The starting design is an antibody Fv that sits against the bacterial sensory transduction protein regX3, covering a helix and the loops beside it. Every structure and binding effect described here is computed, and none has been measured.

Target sequence: MGPPRVLIVEDEPNIVLSLEFLMKKAGLETEVVRDGRAALARLDGEPADVVILDLMLPGVDGFEILRELRSRPGWSQTRVVVLTARGRQNERERGLELGADDYVTKPFSTRELLERVKALLAGGADG

Starting design: VH: QVQLVQSGAEVKKPGASVKVSCKAFGYTDDGDPDHWVRQAPGQGLEWVGWIIGDKDYLNYAQKFQGRVTMTRDTSISTAYMELSRLRSDDTAVYYCARFDNVVQTSMIWGQGTMVTVSS VL: DIQMTQSPSSVSASVGDRVTIACRASESVRNHLNWYQQRPGKAPQLLIYAASNLQSGVPSRFSGSGSGTDFTLTINSLQPEDFATYYCQQIGEDLWTFGGGTKLEIK

Computed backbone of the complex, before any changes:
Amino acid sequence: MGPPRVLIVEDEPNIVLSLEFLMKKAGLETEVVRDGRAALARLDGEPADVVILDLMLPGVDGFEILRELRSRPGWSQTRVVVLTARGRQNERERGLELGADDYVTKPFSTRELLERVKALLAGGADG
Amino acid sequence: QVQLVQSGAEVKKPGASVKVSCKAFGYTDDGDPDHWVRQAPGQGLEWVGWIIGDKDYLNYAQKFQGRVTMTRDTSISTAYMELSRLRSDDTAVYYCARFDNVVQTSMIWGQGTMVTVSS
Amino acid sequence: DIQMTQSPSSVSASVGDRVTIACRASESVRNHLNWYQQRPGKAPQLLIYAASNLQSGVPSRFSGSGSGTDFTLTINSLQPEDFATYYCQQIGEDLWTFGGGTKLEIK
């Protein structure tokens, strides 16, 4: 059983650098996908333990990615944190309805996001 | 309010080293990258590299490999850039810039530090 | 390495004019392109990120467009404070590259 794996779906380079640093320092393995089509294709591979999903990625609808993830049995135990823009209350509500486990509004502390990821991993599968 | 304050101007001889400091005020998220960018008089901007944390998670532009060392002291919110074996074409204003992901997802720039290398 | 080419290198214009500055990348950078303004003696200031998004506090007379390899900064109705040097910057991968700059001078 290897270290927990975090899939980061985000294309802003500074956010990616910060998340990779903090999560690797915390003992987590990271994988980054920077566009929505690549994110959909990635769902055909081995499931991650946590997905950080930026809804504001250009291209494919982030809700479509979440819907596809939740439709896949292999990803049923995967925890999902959604990144939304400030003032986008309907995106928050829709993300939670589609099965996101948590949400974070941009701008955000990357340390706070790490702590939420740890909490989701510590909670395990609530099956 | 977030501000980056850099150390004062330096005059150096060829072959010497310079260490420029950049202190952050108004926030403490040390997981955000610091970038260093320089600008020779009358010239454009040139990226030197970035650092996250206190050391060892960093990347230098190939031009500066072997001559630049970046460090951070997170206990005093200060980043450092040291450039060794100075030559006259290292004369430039050196800027630190920090990605601020807490207040606004954007770069915040220091005021610049003039480093003059003359024989 | 990705090369960023700006044109023109300088432009003379009057208050009230419309100015367009071009930036070309040697390979696709998608929308990972920023524009900066630098007034004499000052640090660069971010104007536009992700090719077309205005940074908070930037006047609406500034706009950015383009994707892939070809990008444009447009300034409508120039004001006295707009006479400065403008830089594009790509921020992809692990290497960051600035264009050579465009100096905007009062005619």

Numbering is sequential along each chain. Binder residues carry a VH or VL label, and the others belong to the target.

Along the target helix, VH Trp50, VH Ile52 and VH Tyr57 cover a hydrophobic patch at Leu17 and Phe21. VH Pro33, VH His35 and VH Phe99 surround Asn14, while VL reaches Pro13 and the loop residues Asp11 and Arg34. Each round alters the parent sequence, meaning the best design so far.

## Round 1: VH D30K/F99H

After VH D30K/F99H, the binder is predicted to bind more loosely. In CDR-H1, VH Asp30 forms a salt bridge with Arg111, whereas lysine only grazes Phe21. In CDR-H3, VH Phe99 lies against Glu12, Asn14 and Ile15, and the smaller histidine keeps only Asn14. Either loss could matter, and the parent sequence stays.

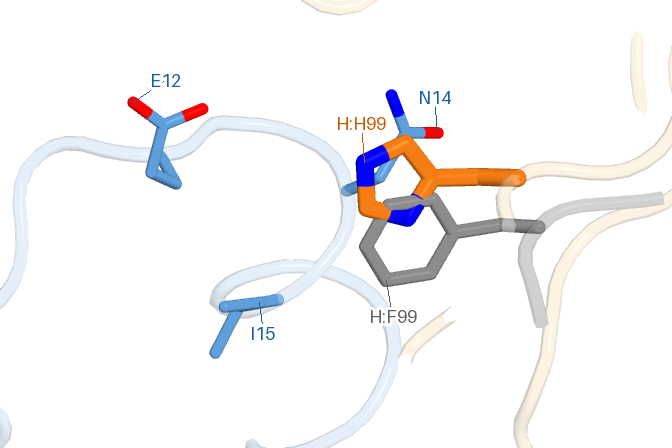
VH F99H beside target Glu12, Asn14 and Ile15, with the old side chain gray, the new one orange and target residues blue. Throughout, dashed lines are the polar contacts of just the one model drawn; some don't hold up in repeat predictions, and the text doesn't count them.

## Round 2: VH I52L/F99H

Predicted affinity for VH I52L/F99H is essentially unaltered, so neither substitution is kept. Leucine covers Leu17 and Phe21 just as VH Ile52 does. Histidine again holds only Asn14, and VH His35 loses its hydrogen bond there, but VH Gln104 picks up Ile15. This points to the lysine as the likelier problem in round 1, although leucine could be masking a cost here.

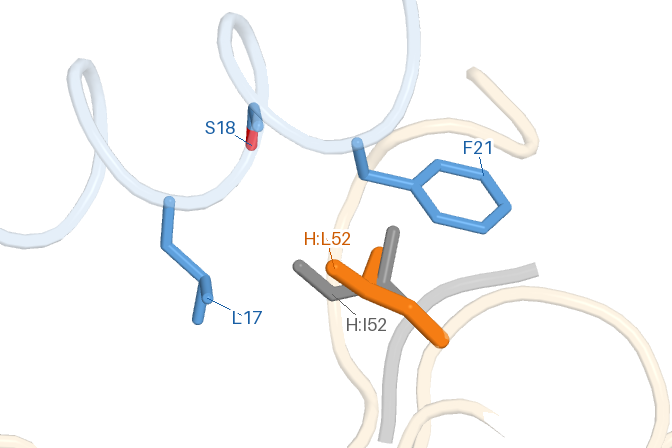
VH I52L with target Leu17, Ser18 and Phe21.

## Round 3: VH D30T and VL R30Y

Modelled binding by the VH D30T and VL R30Y variant trails that of the parent sequence. VH Thr30 gives up the Arg111 salt bridge and scarcely reaches Phe21. VL Arg30 hydrogen-bonds to the backbone of Arg34, while tyrosine finds no lasting partner. Both positions surrender a polar contact for little in return, which may explain the decline.

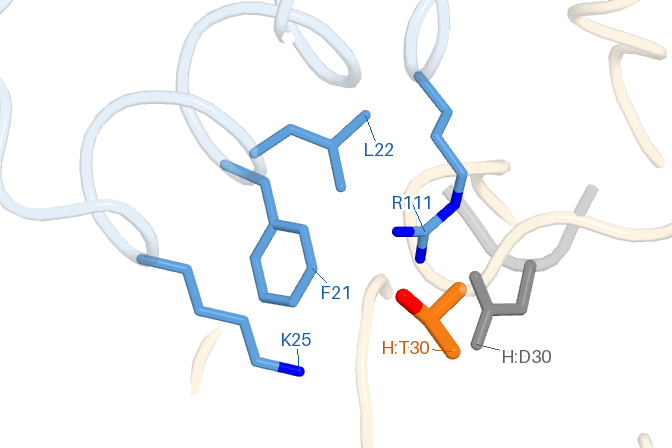
VH D30T with target Phe21, Lys25 and Arg111.

## Round 4: VH N101V/V102F and VL I91V

Against the parent sequence, VH N101V/V102F with VL I91V is predicted to bind better. VH Asn101 shares a backbone hydrogen bond with Phe108, which valine exchanges for a light touch on Ile15 and Ser18. Next door, VH Val102 only skims the loop from Pro107 to Ser109, but the larger phenylalanine rests against Phe108.

In CDR-L3, VL Val91 keeps Pro13 and adds a backbone hydrogen bond to Arg34. VL His32 also settles against Arg34, and VL Trp96 against Pro13 and Leu17. Closer packing by both chains is a plausible cause, though no substitution can be credited alone. All three are carried forward.

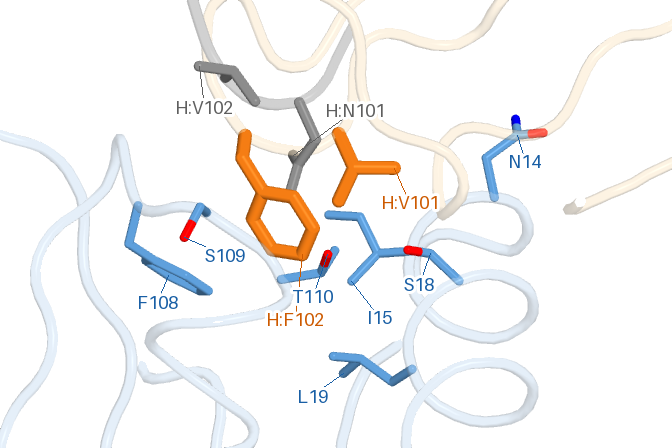
VH N101V/V102F with target Ile15, Ser18, Phe108 and Thr110.

## Round 5: VH Q104P and VL N31R

After VH Q104P and VL N31R, the binder is expected to hold on less tightly. Neither original residue has a stable target contact. Proline gains one with Lys106, and arginine gains none. Meanwhile VL Val91 leaves Pro13 and VL Trp96 leaves Leu17. Proline restricts the backbone, so it may reshape CDR-H3 and disturb the neighbouring VL packing. Both substitutions are dropped.

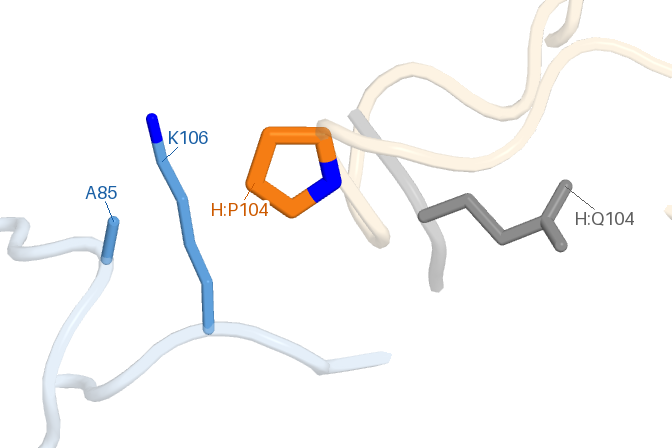
VH Q104P with target Ala85 and Lys106.

## Round 6: VH Y57K/M107E

Predicted affinity for VH Y57K/M107E is severely compromised. In the parent sequence, VH Tyr57 of CDR-H2 lies against Phe21 and Lys24, and lysine trades that for a salt bridge with Glu20. VH Met107 brushes Asn14, while glutamate makes no regular contact. VL also loses its hold on Arg34 and Leu17. An exposed salt bridge may be poor compensation for aromatic packing, though the glutamate could share the blame.

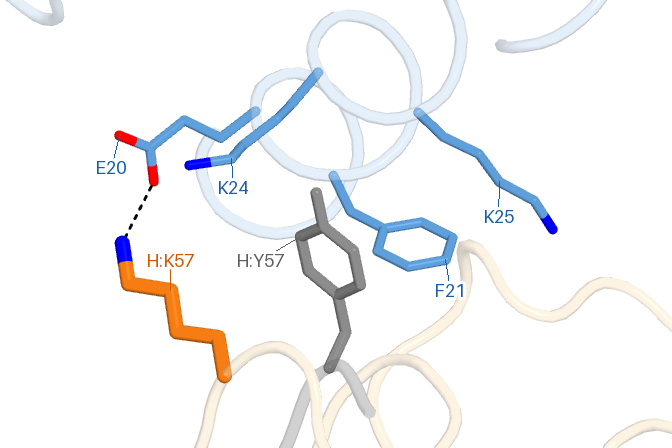
VH Y57K with target Glu20, Phe21 and Lys24.

## Round 7: VH F99S and VL H32Q

Computed binding by the VH F99S and VL H32Q variant falls far behind that of the parent sequence. Serine stays against Asn14 and hydrogen-bonds to it, but loses the ring's contact with Glu12. VL Gln32 bonds to the backbone of Asp11 instead of resting on Arg34, and VL Val91 loses its Arg34 bond too. The new hydrogen bonds apparently cannot replace what the rings provide.

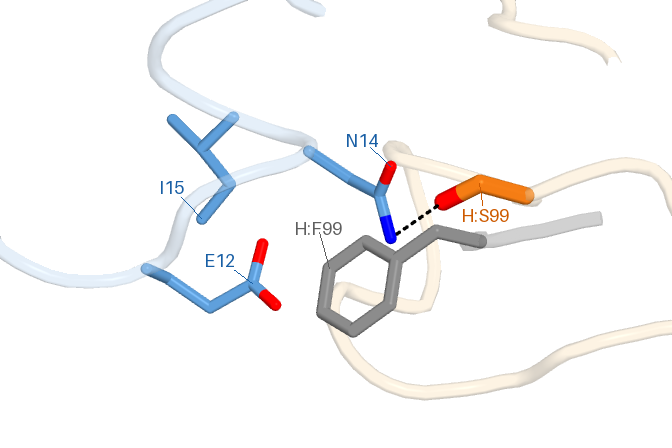
VH F99S with target Glu12, Asn14 and Ile15.

## Round 8: VH I52L/Y57F and VL V91Y

Compared with the parent sequence, VH I52L/Y57F with VL V91Y comes out worse in the prediction. The binder shifts, with VH Leu52 adding Ser18 and VH Phe57 exchanging Lys24 for Leu17 and Glu20, both still on Phe21. VL Tyr91 keeps Pro13 but loses the Arg34 bond, and the packing by VL His32 and VL Trp96 disappears. The bulky tyrosine may be displacing VL, although its effect is not isolated.

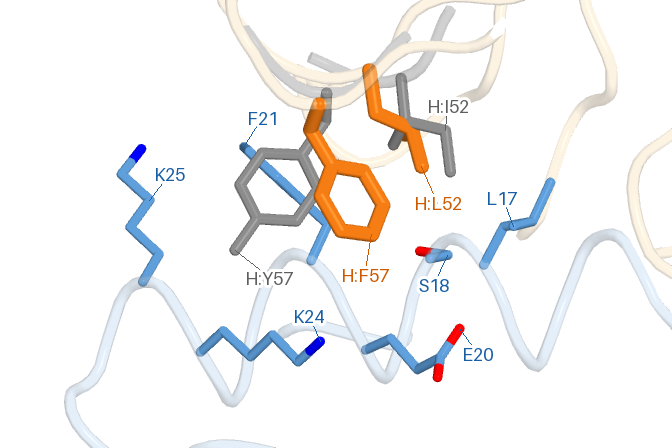
VH I52L/Y57F with target Leu17, Glu20, Phe21 and Lys24.

## Round 9: VH D29T/H35F/F99G

After VH D29T/H35F/F99G, the binder is predicted to bind far more loosely. The substitutions replace side chains that hydrogen-bond to Thr110 (VH Asp29), hydrogen-bond to Asn14 (VH His35) and cover Glu12 and Asn14 (VH Phe99). The variant cannot be placed reliably on the target, so its contacts are unknown. Stripping Asn14 of both a polar partner and a covering ring is one possible cause.

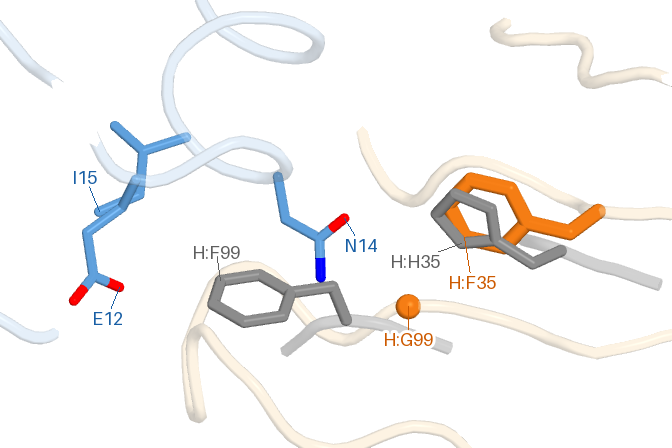
VH H35F/F99G with target Glu12, Asn14 and Ile15.

## Round 10: VH G53Y/F99S

For VH G53Y/F99S, computed affinity is greatly reduced. VH Gly53 lies just within reach of Phe21, where tyrosine may not fit, and serine again removes the ring over Glu12 and Asn14. No dependable structure emerges to test either idea.

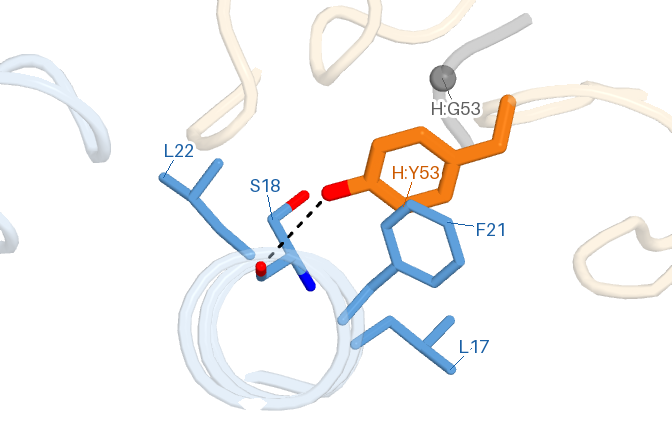
VH G53Y with target Leu17, Ser18, Phe21 and Leu22.

## Round 11: VH G31D/Y57R

Predicted binding by the VH G31D/Y57R variant lags far behind that of the parent sequence. Aspartate keeps the backbone hydrogen bond from VH Gly31 to Ser18, adding packing with Phe21 and Leu22 and a bond to Thr110. VH Arg57 abandons the tyrosine's packing for a Glu20 salt bridge, which brings its positive charge near Lys24. The echo of round 6 suggests that a basic residue suits this spot poorly.

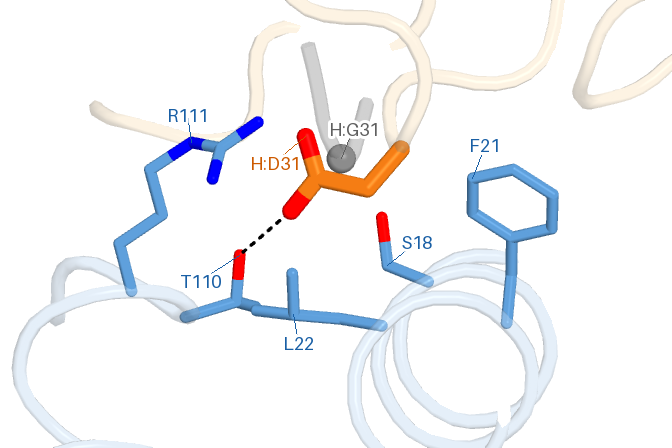
VH G31D with target Ser18, Phe21, Leu22 and Thr110.

## Round 12: VH Y57K/F99L

Set beside the parent sequence, VH Y57K/F99L is predicted to bind far worse. It removes both the ring on Phe21 and Lys24 and the ring on Glu12 and Asn14. Without a trustworthy binding arrangement, contacts cannot explain the result, and leucine's own effect remains unknown.

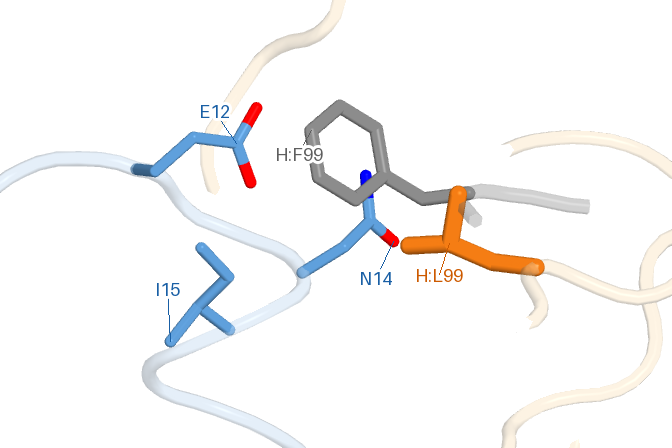
VH F99L with target Glu12, Asn14 and Ile15.

## Round 13: VH V101M and VL V91W

After VH V101M and VL V91W, modelled binding is looser. Methionine presses against Ile15, Ser18 and Thr110, where valine makes little contact, but VH Phe102 loses Phe108 as VH Gln104 moves onto it. VL Trp91 keeps Pro13 and adds Asp11, yet loses the Arg34 bond, and VL Trp96 leaves Leu17. The larger side chains seem to gain contacts at their neighbours' expense. The round 4 design remains the parent sequence.

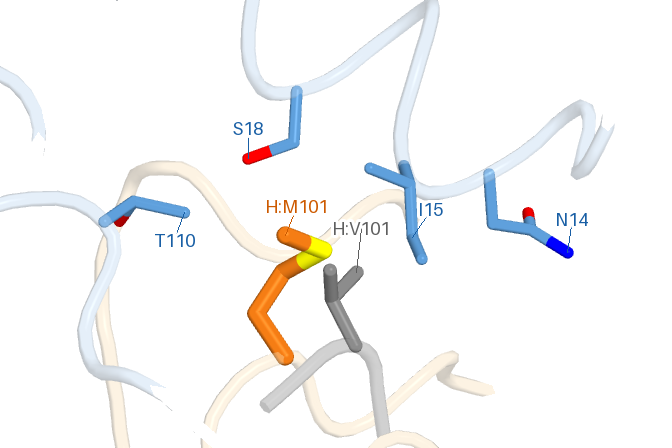
VH V101M with target Ile15, Ser18 and Thr110.

## Round 14: VH G31A/V103S

Predicted affinity for VH G31A/V103S is improved. Alanine preserves glycine's backbone bond to Ser18 and, with its added methyl group, reaches hydrophobic Phe21 and Leu22. VH Ser103 only brushes Pro107, as valine does, and VH Asp29 gains a salt bridge with Arg111. The contacts point toward alanine, though it is not tested alone. Both substitutions join the parent sequence.

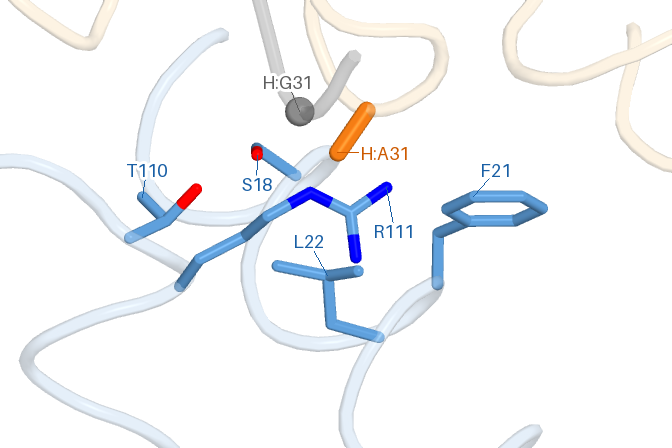
VH G31A with target Ser18, Phe21 and Leu22.

## Round 15: VH D30Y and VL R30S

Computed binding by the VH D30Y and VL R30S variant surpasses that of the parent sequence, and both substitutions are kept. VH Tyr30 trades the Arg111 salt bridge for packing against Phe21 and Lys25. VL Arg30, by now paired with Asp35, becomes a serine with no steady partner. VH Asp29 moves from Arg111 to Thr110, VH Ala31 also meets Thr110, and VH Phe102 adds Pro107.

Unlike lysine or threonine at VH position 30, tyrosine offers the helix a broad ring, which plausibly outweighs the lost charge pairs.

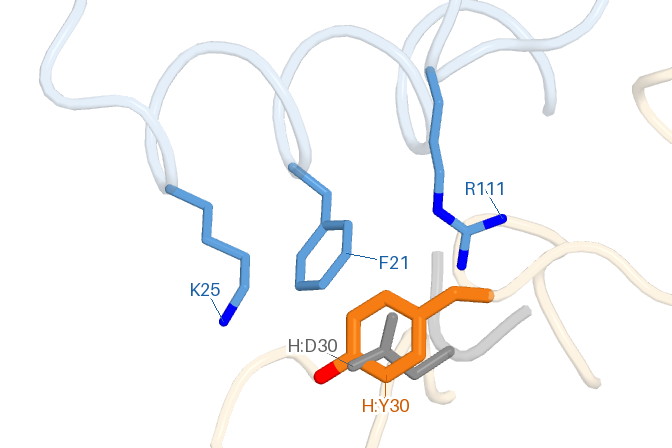
VH D30Y with target Phe21, Lys25 and Arg111.

## What regX3 wants from a binder

The round 15 design is the best overall and is predicted to bind far better than the start, with a confidently modelled interface. It carries VH D30Y/G31A/N101V/V102F/V103S and VL R30S/I91V.

Final design: VH: QVQLVQSGAEVKKPGASVKVSCKAFGYTDYADPDHWVRQAPGQGLEWVGWIIGDKDYLNYAQKFQGRVTMTRDTSISTAYMELSRLRSDDTAVYYCARFDVFSQTSMIWGQGTMVTVSS VL: DIQMTQSPSSVSASVGDRVTIACRASESVSNHLNWYQQRPGKAPQLLIYAASNLQSGVPSRFSGSGSGTDFTLTINSLQPEDFATYYCQQVGEDLWTFGGGTKLEIK

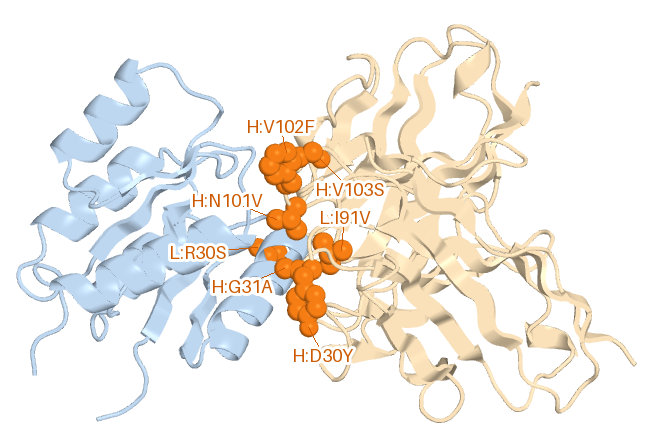
The final complex, with the target pale blue, the binder pale orange and side chains that differ from the start as orange spheres.

The predictions favor hydrophobic cover for Leu17, Phe21 and Leu22: tyrosines at VH 30 and 57, a small alanine at VH 31 and an aliphatic residue at VH 52, alongside VH Trp50. Around Asn14, they favor keeping VH His35 and a ring at VH 99, where histidine appears tolerable in place of phenylalanine. On the flanks, they favor VH Phe102 against the Phe108 loop, with compact valines at VH 101 and VL 91, the latter beside Pro13 and Arg34.

Because the substitutions come in groups, the warnings are inferences. Designs fare worse with a positive charge at VH 57, a non-aromatic residue at VH 99, proline at VH 104, or added bulk at VH 53 or VL 91. On this surface, the predictions generally favor well-fitted packing over a salt bridge or hydrogen bond gained at its expense.